The target is a multi-ubiquitin domain-containing protein from an unclassified Nocardioides, possibly a single domain of it. Its binding site consists mainly of strands and adjoining loops.

Target sequence: MTATATEKHTDDNDNNGNKGHPTKTFTLIINTRKTDWNKEQISYEDLVQIRFPGKVLDETEEVTIAYTRGPKENREGSLTAGRSVYVKNQMTFDVYLTIRS

The starting design is a 67-residue helical minibinder: MSDEERDIYIAEEMEAAGFTEAEYEEFHNQIQKAVKHIKDKEERIKAIRRMKLEIGLYMLEQKKKAN

Here is the predicted structure of the unmutated complex.
């Protein structure tokens, strides 16, 4: 099963900024696959649904999300439930289902 | 070359080699199996990054042989 939750956007961006205007599209690398993303941030929950569409975690499950190549606000690290990170082109995410503690 | 640069390389090479959905699923299933029981989060993340490079390079080599 492949996560394809992100819709394609073909519009050209006529702004330098990525705030307050929906014309900016980022290319993210999620589990080695290029994915278009049109928001300035991405959440744990977004990534879980992209990777595992429709999944509801049980109490033994945790999704481990690691990222690299992020912007200065969050260059690298891990992303946990209820949190989001700012994105940048070529930011890389690894999303894996793992056993809670 | 940094691990981040190798991750970009792996992603681009898999796309260029024409990895199928089944091949991507196999790749990620192998990584998940290798790391899903690691309790320490930092250790788990390091293992994910290491296995991604090791398994990715191996599968790319096998794909090139099959072509």
């Amino acid at each position: 099963m492949t996560a394809t939750a992100t819709e394609k956007h073909t519009d050209d961006n006529d702004n330098n900024g990525n705030k307050g205007h929906p014309t900016k599209t980022f290319t993210l690398i999620i589990n080695t696959r290029k994915t278009d993303w049109n928001k300035e941030q991405i959440s744990y929950e977004d990534l879980v649904q992209i990777r595992f569409p429709g999944k509801v975690l049980d109490e033994t499950e945790e999704v481990t999300i690691a990222y690299t190549r992020g912007p200065k606000e969050n260059r690298e690290g891990s992303l946990t439930a209820g949190r989001s990170v700012y994105v940048k082109n070529q930011m890389t995410f690894d999303v894996y289902l793992t056993i809670r503690s | 070359m940094s691990d981040e640069e190798r991750d970009i390389y792996i992603a681009e090479e898999m796309e260029a080699a024409g990895f199928t959905e089944a091949e991507y699923e196999e790749f990620h299933n192998q990584i998940q199996k290798a790391v899903k029981h690691i309790k320490d989060k930092e250790e788990r993340i390091k293992a994910i990054r290491r296995m991604k490079l090791e398994i990715g390079l191996y599968m790319l080599e096998q794909k090139k042989k099959a072509n």

The structures and binding changes described here are a computational model's predictions, not observations. Each candidate is made from the best design so far and compared with it.

With E12D and R49E, the binder ranks far worse than the start. Asp12 gains a salt bridge to target Lys34, but Glu49 gives up a hydrogen bond to the backbone of target Tyr67 and brings negative charge near target Asp94. Repulsion may contribute, though neither change is tested alone.

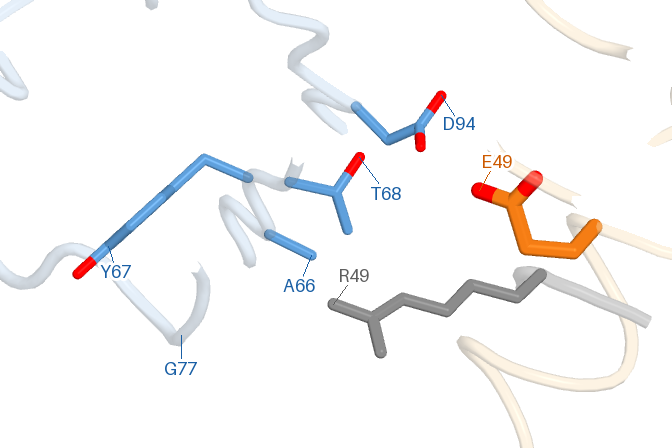
R49E beside target Tyr67 and Asp94, with the old side chain gray, the new one orange and target residues blue. Each close-up shows one of several predicted models, with close polar atoms joined by dashes; the text goes by what most predictions agree on, which may be fewer bonds.

E21P with I31L is predicted to destabilize the complex greatly. The binder's second helix loses both its salt bridge to target Arg33 and the contact between position 31 and target Tyr96. Proline, lacking a backbone NH, may also disturb the helix.

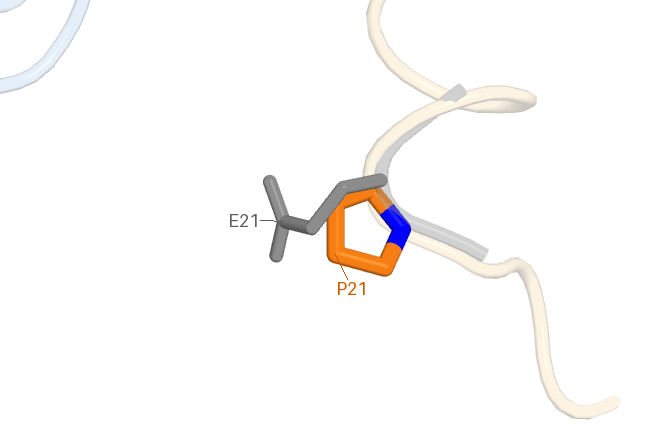
E21P, with the old binder laid onto the new pose and no target residue near enough to draw.

Combining I8L, K36A, H37S and I45M gives a candidate that ranks worse. Leu8 leaves target Arg69 for Gln90, while Met45 reaches beyond target Ala66 to Gly77 and Ser78. The loop substitutions leave contacts with target Ile99 much as they were, so the move at position 8 is one possible cost.

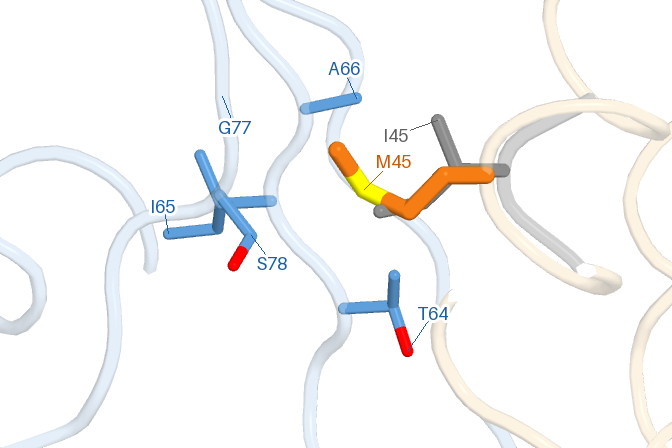
I45M near target Ala66, Gly77 and Ser78.

A11Q, F27M, R44N and I48K together are predicted to destabilize the complex. Gln11 touches more of the target and Met27 stays against target Thr32. In the third helix, however, the short Asn44 loses arginine's hold on target Thr64 and Thr98, and Lys48 meets target Tyr96 but no longer Asp94.

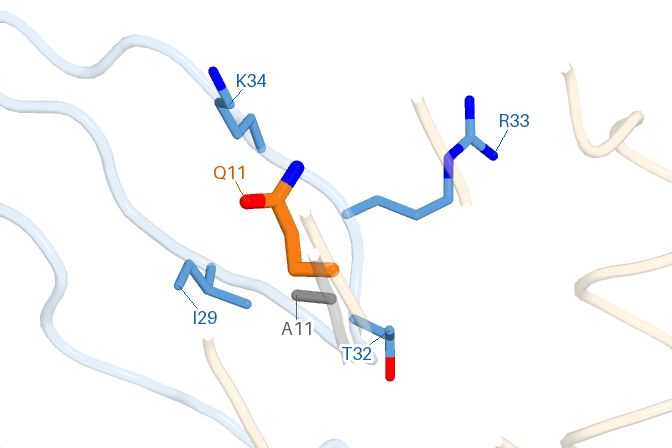
A11Q among target Ile29, Thr32, Arg33 and Lys34.

The pair K36M and I48T ranks better and becomes the best design so far. The smaller Thr48 retains target Tyr96 but leaves Asp94, and loop residue 36 loses its backbone hydrogen bond to target Ile99. Binder Glu25 gains a salt bridge to target Arg51, but so it did in two poorer candidates. The contacts do not explain the gain.

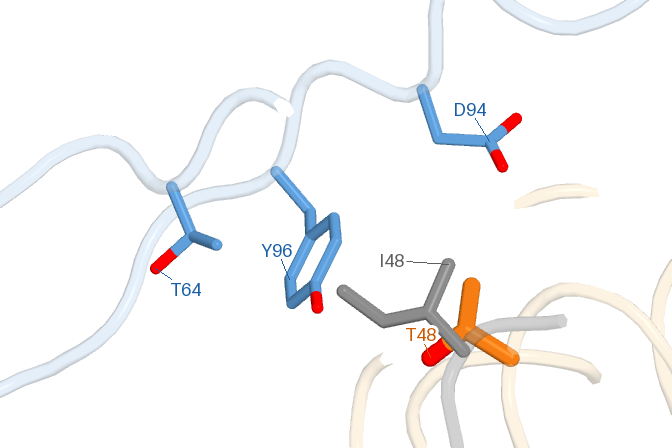
I48T beside target Thr64, Asp94 and Tyr96.

R49Y alone is predicted to stabilize the complex and is carried forward. Tyrosine gives up the hydrogen bond to target Tyr67 and only grazes target Thr68 and Asp94. The benefit may be indirect: binder His28 regains a hydrogen bond to the backbone of target Asn31, and binder Lys41 pairs with target Glu62.

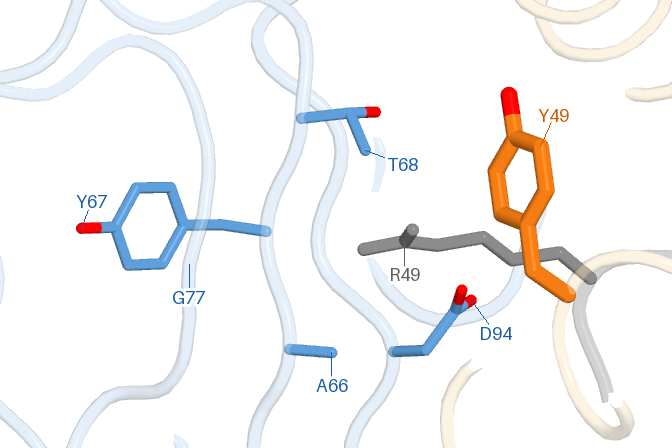
R49Y near target Tyr67, Thr68 and Asp94.

Making I10V and E21R leaves the design ranking far worse. Val10 loses only a faint contact with target Thr32, but Arg21 sets a positive charge beside target Arg33, where glutamate formed a salt bridge. The binder repositions, plausibly in response to that repulsion.

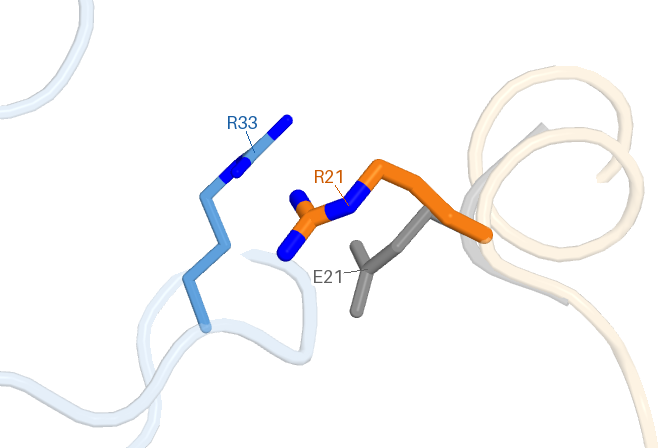
E21R facing target Arg33, with the old binder laid onto the new pose.

For I8M with E12R, the prediction is a large destabilization. Ile8 nestles among target Ile29, Arg69 and Gln90, whereas methionine merely brushes Arg69. Arg12 cannot keep glutamate's salt bridge to target Lys34. With both first-helix holds diminished, the binder settles differently.

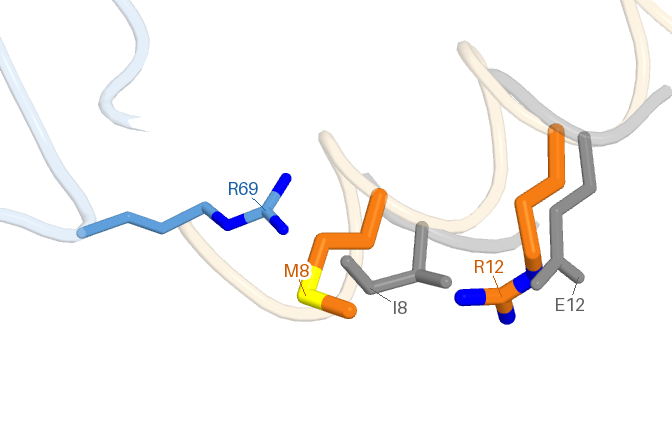
I8M and E12R with target Arg69, the old binder laid onto the new pose.

The candidate carrying E4N, M14T, F27L and R44I ranks far worse. Neutral Asn4 avoids the like charge of target Glu76 but forfeits a salt bridge to target Arg69. Thr14 and Leu27 keep their predecessors' contacts with target Thr32, and Ile44 rests against target Thr64. No single culprit can be identified.

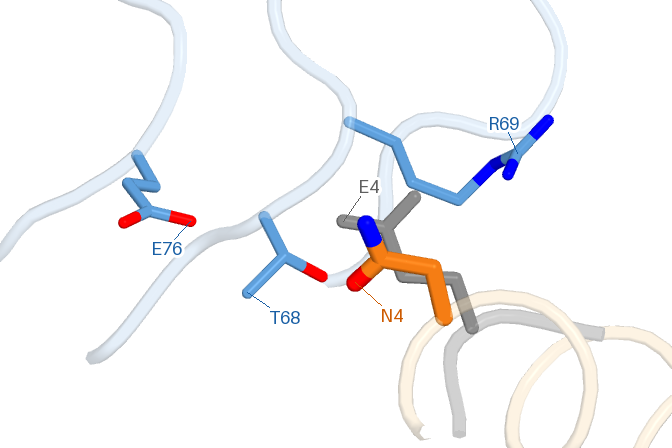
E4N near target Thr68, Arg69 and Glu76.

D7H by itself is predicted to destabilize the complex substantially. Aspartate only skims target Thr68 and Thr92, and histidine makes no lasting contact. Binder Ile8 also leaves target Ile29, and binder Glu15 replaces Glu12 as the partner of target Lys34. The ring may unsettle the first helix, since the direct loss seems too small to explain the result.

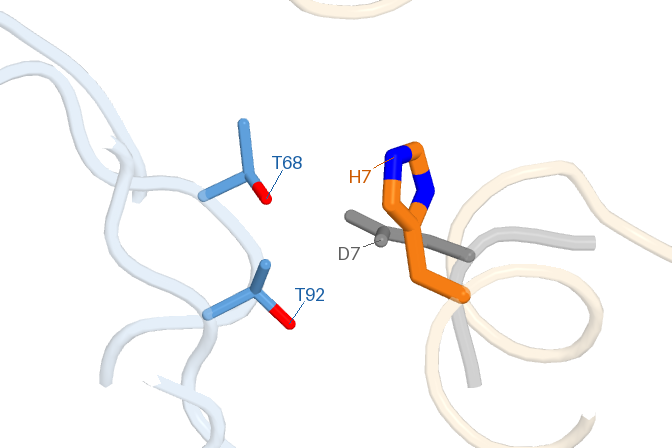
D7H near target Thr68 and Thr92.

D7S, A34K and the reversions T48I and Y49R rank worse as a group. Ser7 just reaches target Thr92, Lys34 of the binder finds no partner, and Ile48 recovers target Asp94. Arg49 makes only glancing contacts, and the bridge from binder Lys41 to target Glu62 disappears. This fits the earlier preference for Tyr49 without isolating it.

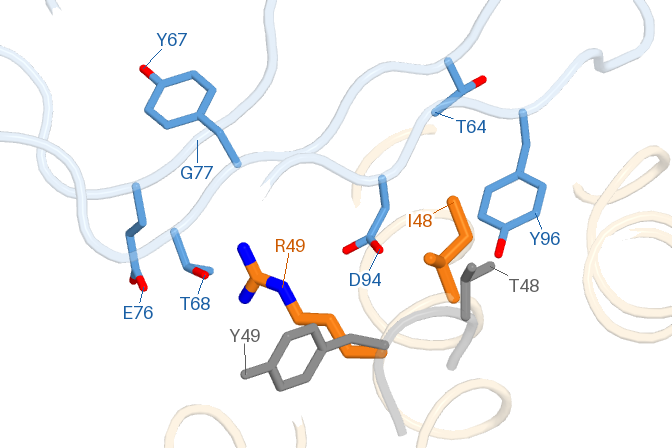
T48I and Y49R near target Thr68, Asp94 and Tyr96.

Pairing I8M with Q32E gives a design that ranks far worse. Glu32 keeps target Tyr96 and adds a hydrogen bond to the backbone of Leu97, but Met8 again loses target Ile29 and Gln90. The recurrence casts suspicion on the methionine.

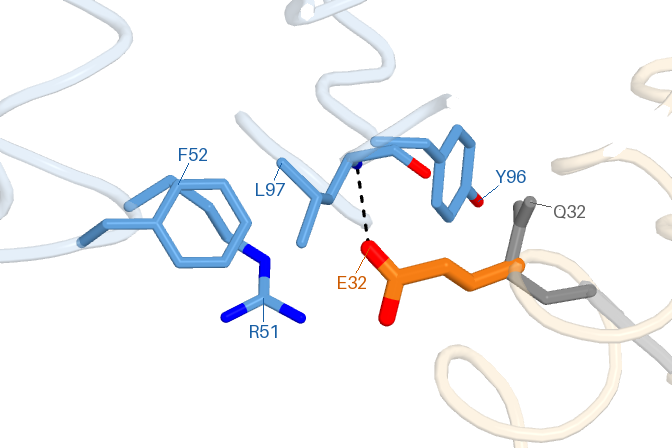
Q32E beside target Tyr96 and Leu97.

K41R ranks about the same and is not kept. Arginine preserves the salt bridge to target Glu62 while losing contact with target Thr64, suggesting that either positive side chain serves here.

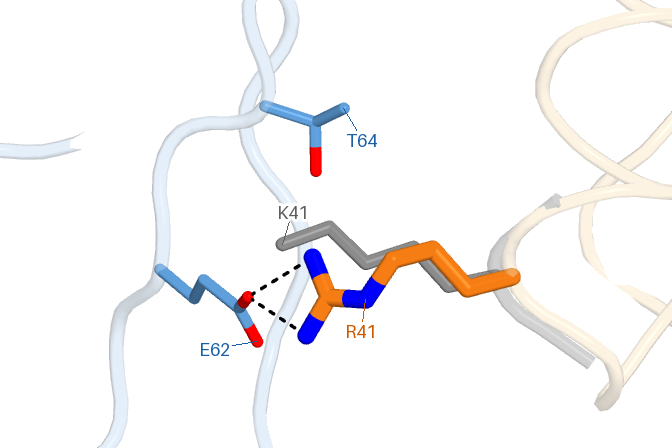
K41R near target Glu62 and Thr64.

Together, I10T, F27H, Q32L and K52H rank far worse. The model cannot place this binder reliably, so its contacts are unknown. The replaced residues touched target Thr32, Tyr96 and Asp94, and mostly neutral histidine would be a poor substitute for Lys52 in its salt bridge to Asp94.

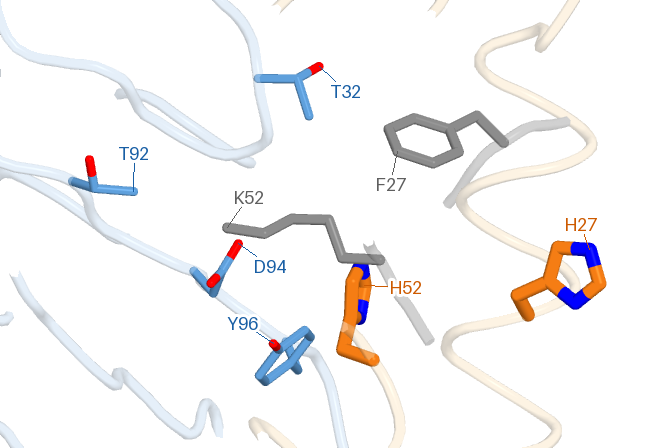
K52H and F27H with target Thr32, Asp94 and Tyr96.

A large destabilization is predicted for R44Y alone. Tyrosine lies against target Thr64 and Tyr96, whereas arginine only brushes Tyr96 and Thr98, so closer contact does not account for the outcome. Arginine's charge and flexible reach may matter, which would also fit the poorer candidates containing Asn44 and Ile44.

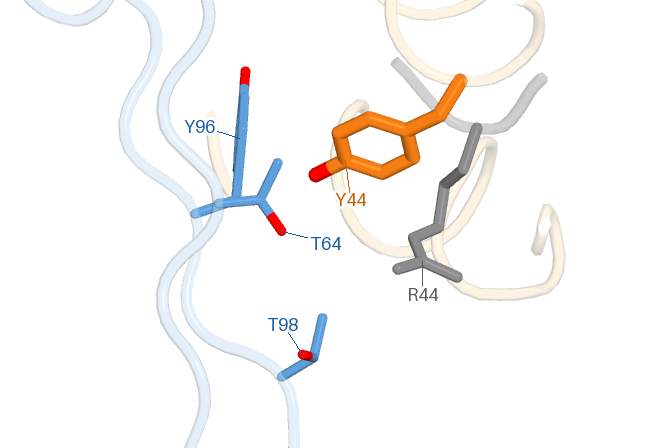
R44Y among target Thr64, Tyr96 and Thr98.

The set I8T, E21T, F27Y and K41E ranks far worse. Thr8, Thr21 and Glu41 form hydrogen bonds to target Arg69, Arg33 and Ser78, respectively, and Tyr27 stays on target Thr32 as the binder moves. Those bonds apparently fail to repay the loss of Ile8's packing and the salt bridges to target Arg33 and Glu62.

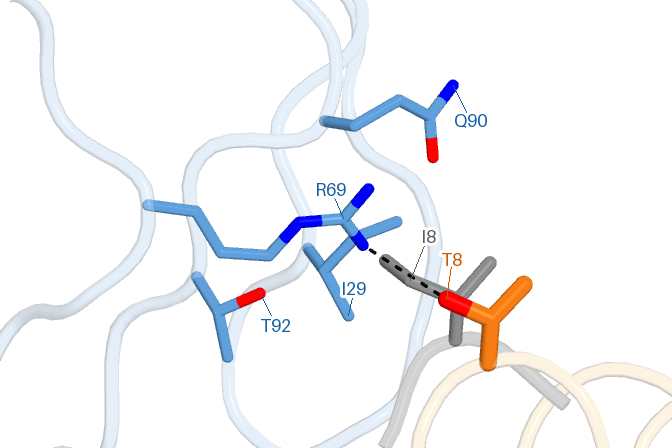
I8T near target Ile29, Arg69 and Gln90.

E4D, D7N, A11P and Y24N are jointly predicted to destabilize the complex. All three changed first-helix positions lose touch with the target, and Asn24 moves from target Arg33 to Thr32 in an altered pose. A mid-helix proline and a shorter acid at position 4 are both plausible liabilities.

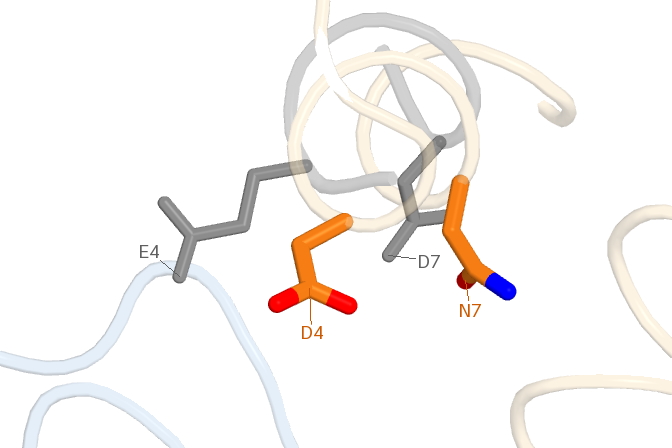
E4D and D7N, with the old binder laid onto the new pose and no target residue near enough to draw.

With R6Q, I31V, Q32E and T48I, the design ranks better, and all four are kept. Gln6 remains off the interface. As the binder reseats, Val31 gains target Tyr96, Glu32 hydrogen-bonds to the backbone of target Leu97, and Ile48 spans target Asp94 and Tyr96. Closer packing around Tyr96 may outweigh the contacts shed by the first helix. Q32E and T48I each appeared in a poorer candidate, however, so their value may depend on the accompanying changes.

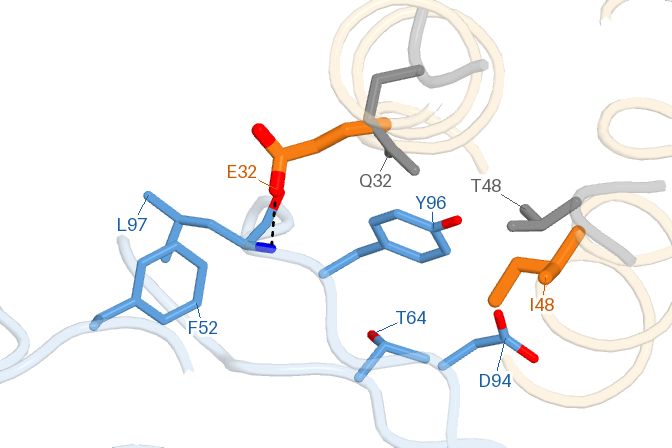
Q32E and T48I around target Asp94, Tyr96 and Leu97.

I8M, E21S, H28F and Y49F produce a candidate that ranks far worse. Met8 retains target Arg69, but Ser21 loses the bridge to target Arg33 and Phe49 leaves target Ala66. Phe28 fills histidine's place yet cannot make its hydrogen bonds to target Asn31, Thr32 and Tyr96. These polar losses probably contribute.

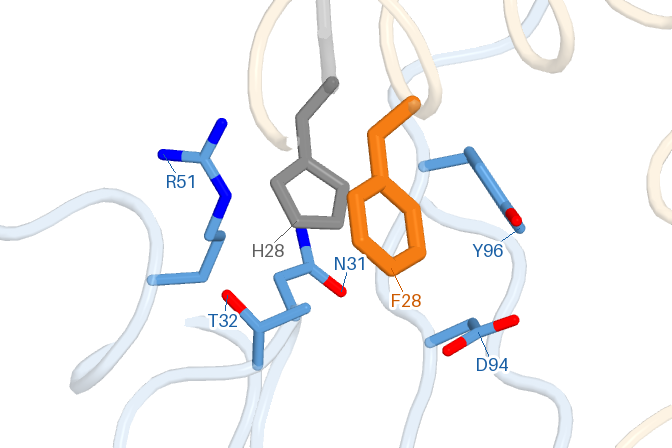
H28F among target Asn31, Thr32 and Tyr96.

The best design overall carries R6Q, I31V, Q32E, K36M and R49Y, with position 48 back to isoleucine. It ranks far better than the start, and its interface is predicted with confidence.

Final sequence: MSDEEQDIYIAEEMEAAGFTEAEYEEFHNQVEKAVMHIKDKEERIKAIYRMKLEIGLYMLEQKKKAN

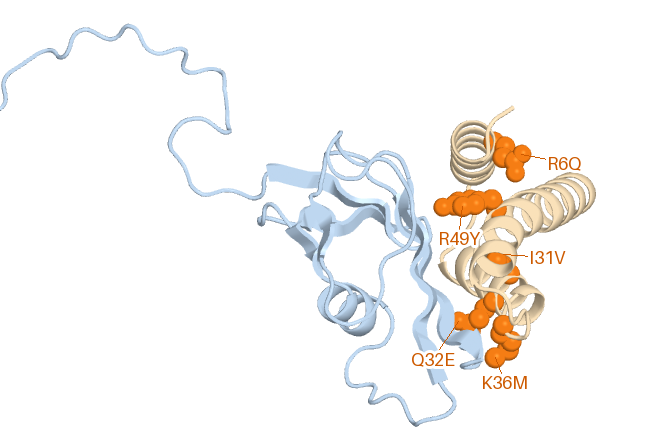
The final complex, with the target pale blue, the binder pale orange and side chains differing from the start as orange spheres.

The predictions favor a binder that surrounds target Tyr96, using aliphatic side chains at positions 31 and 48 (threonine is also tolerated at 48), a hydrogen-bonding histidine at 28, and a polar residue at 32 that can reach the backbone of target Leu97. Binder Met36 extends this surface to target Thr98 and Ile99, while Tyr49, preferred over arginine, lies against target Ala66 and Thr68.

Around that center, the model favors complementary charges: binder Glu21 against target Arg33, Arg44 by target Glu62 and Thr64, and Lys52 against target Asp94. Every candidate replacing Glu21, Ile8 or Phe27 ranks worse, though always with other changes present, so keeping an acid at 21, a branched hydrophobe at 8 and phenylalanine at 27 is the cautious choice. The clearest predicted penalties come from histidine at 7 and tyrosine at 44. With less certainty, the predictions also argue against helical prolines, a positive charge facing target Arg33, and another acid near target Asp94.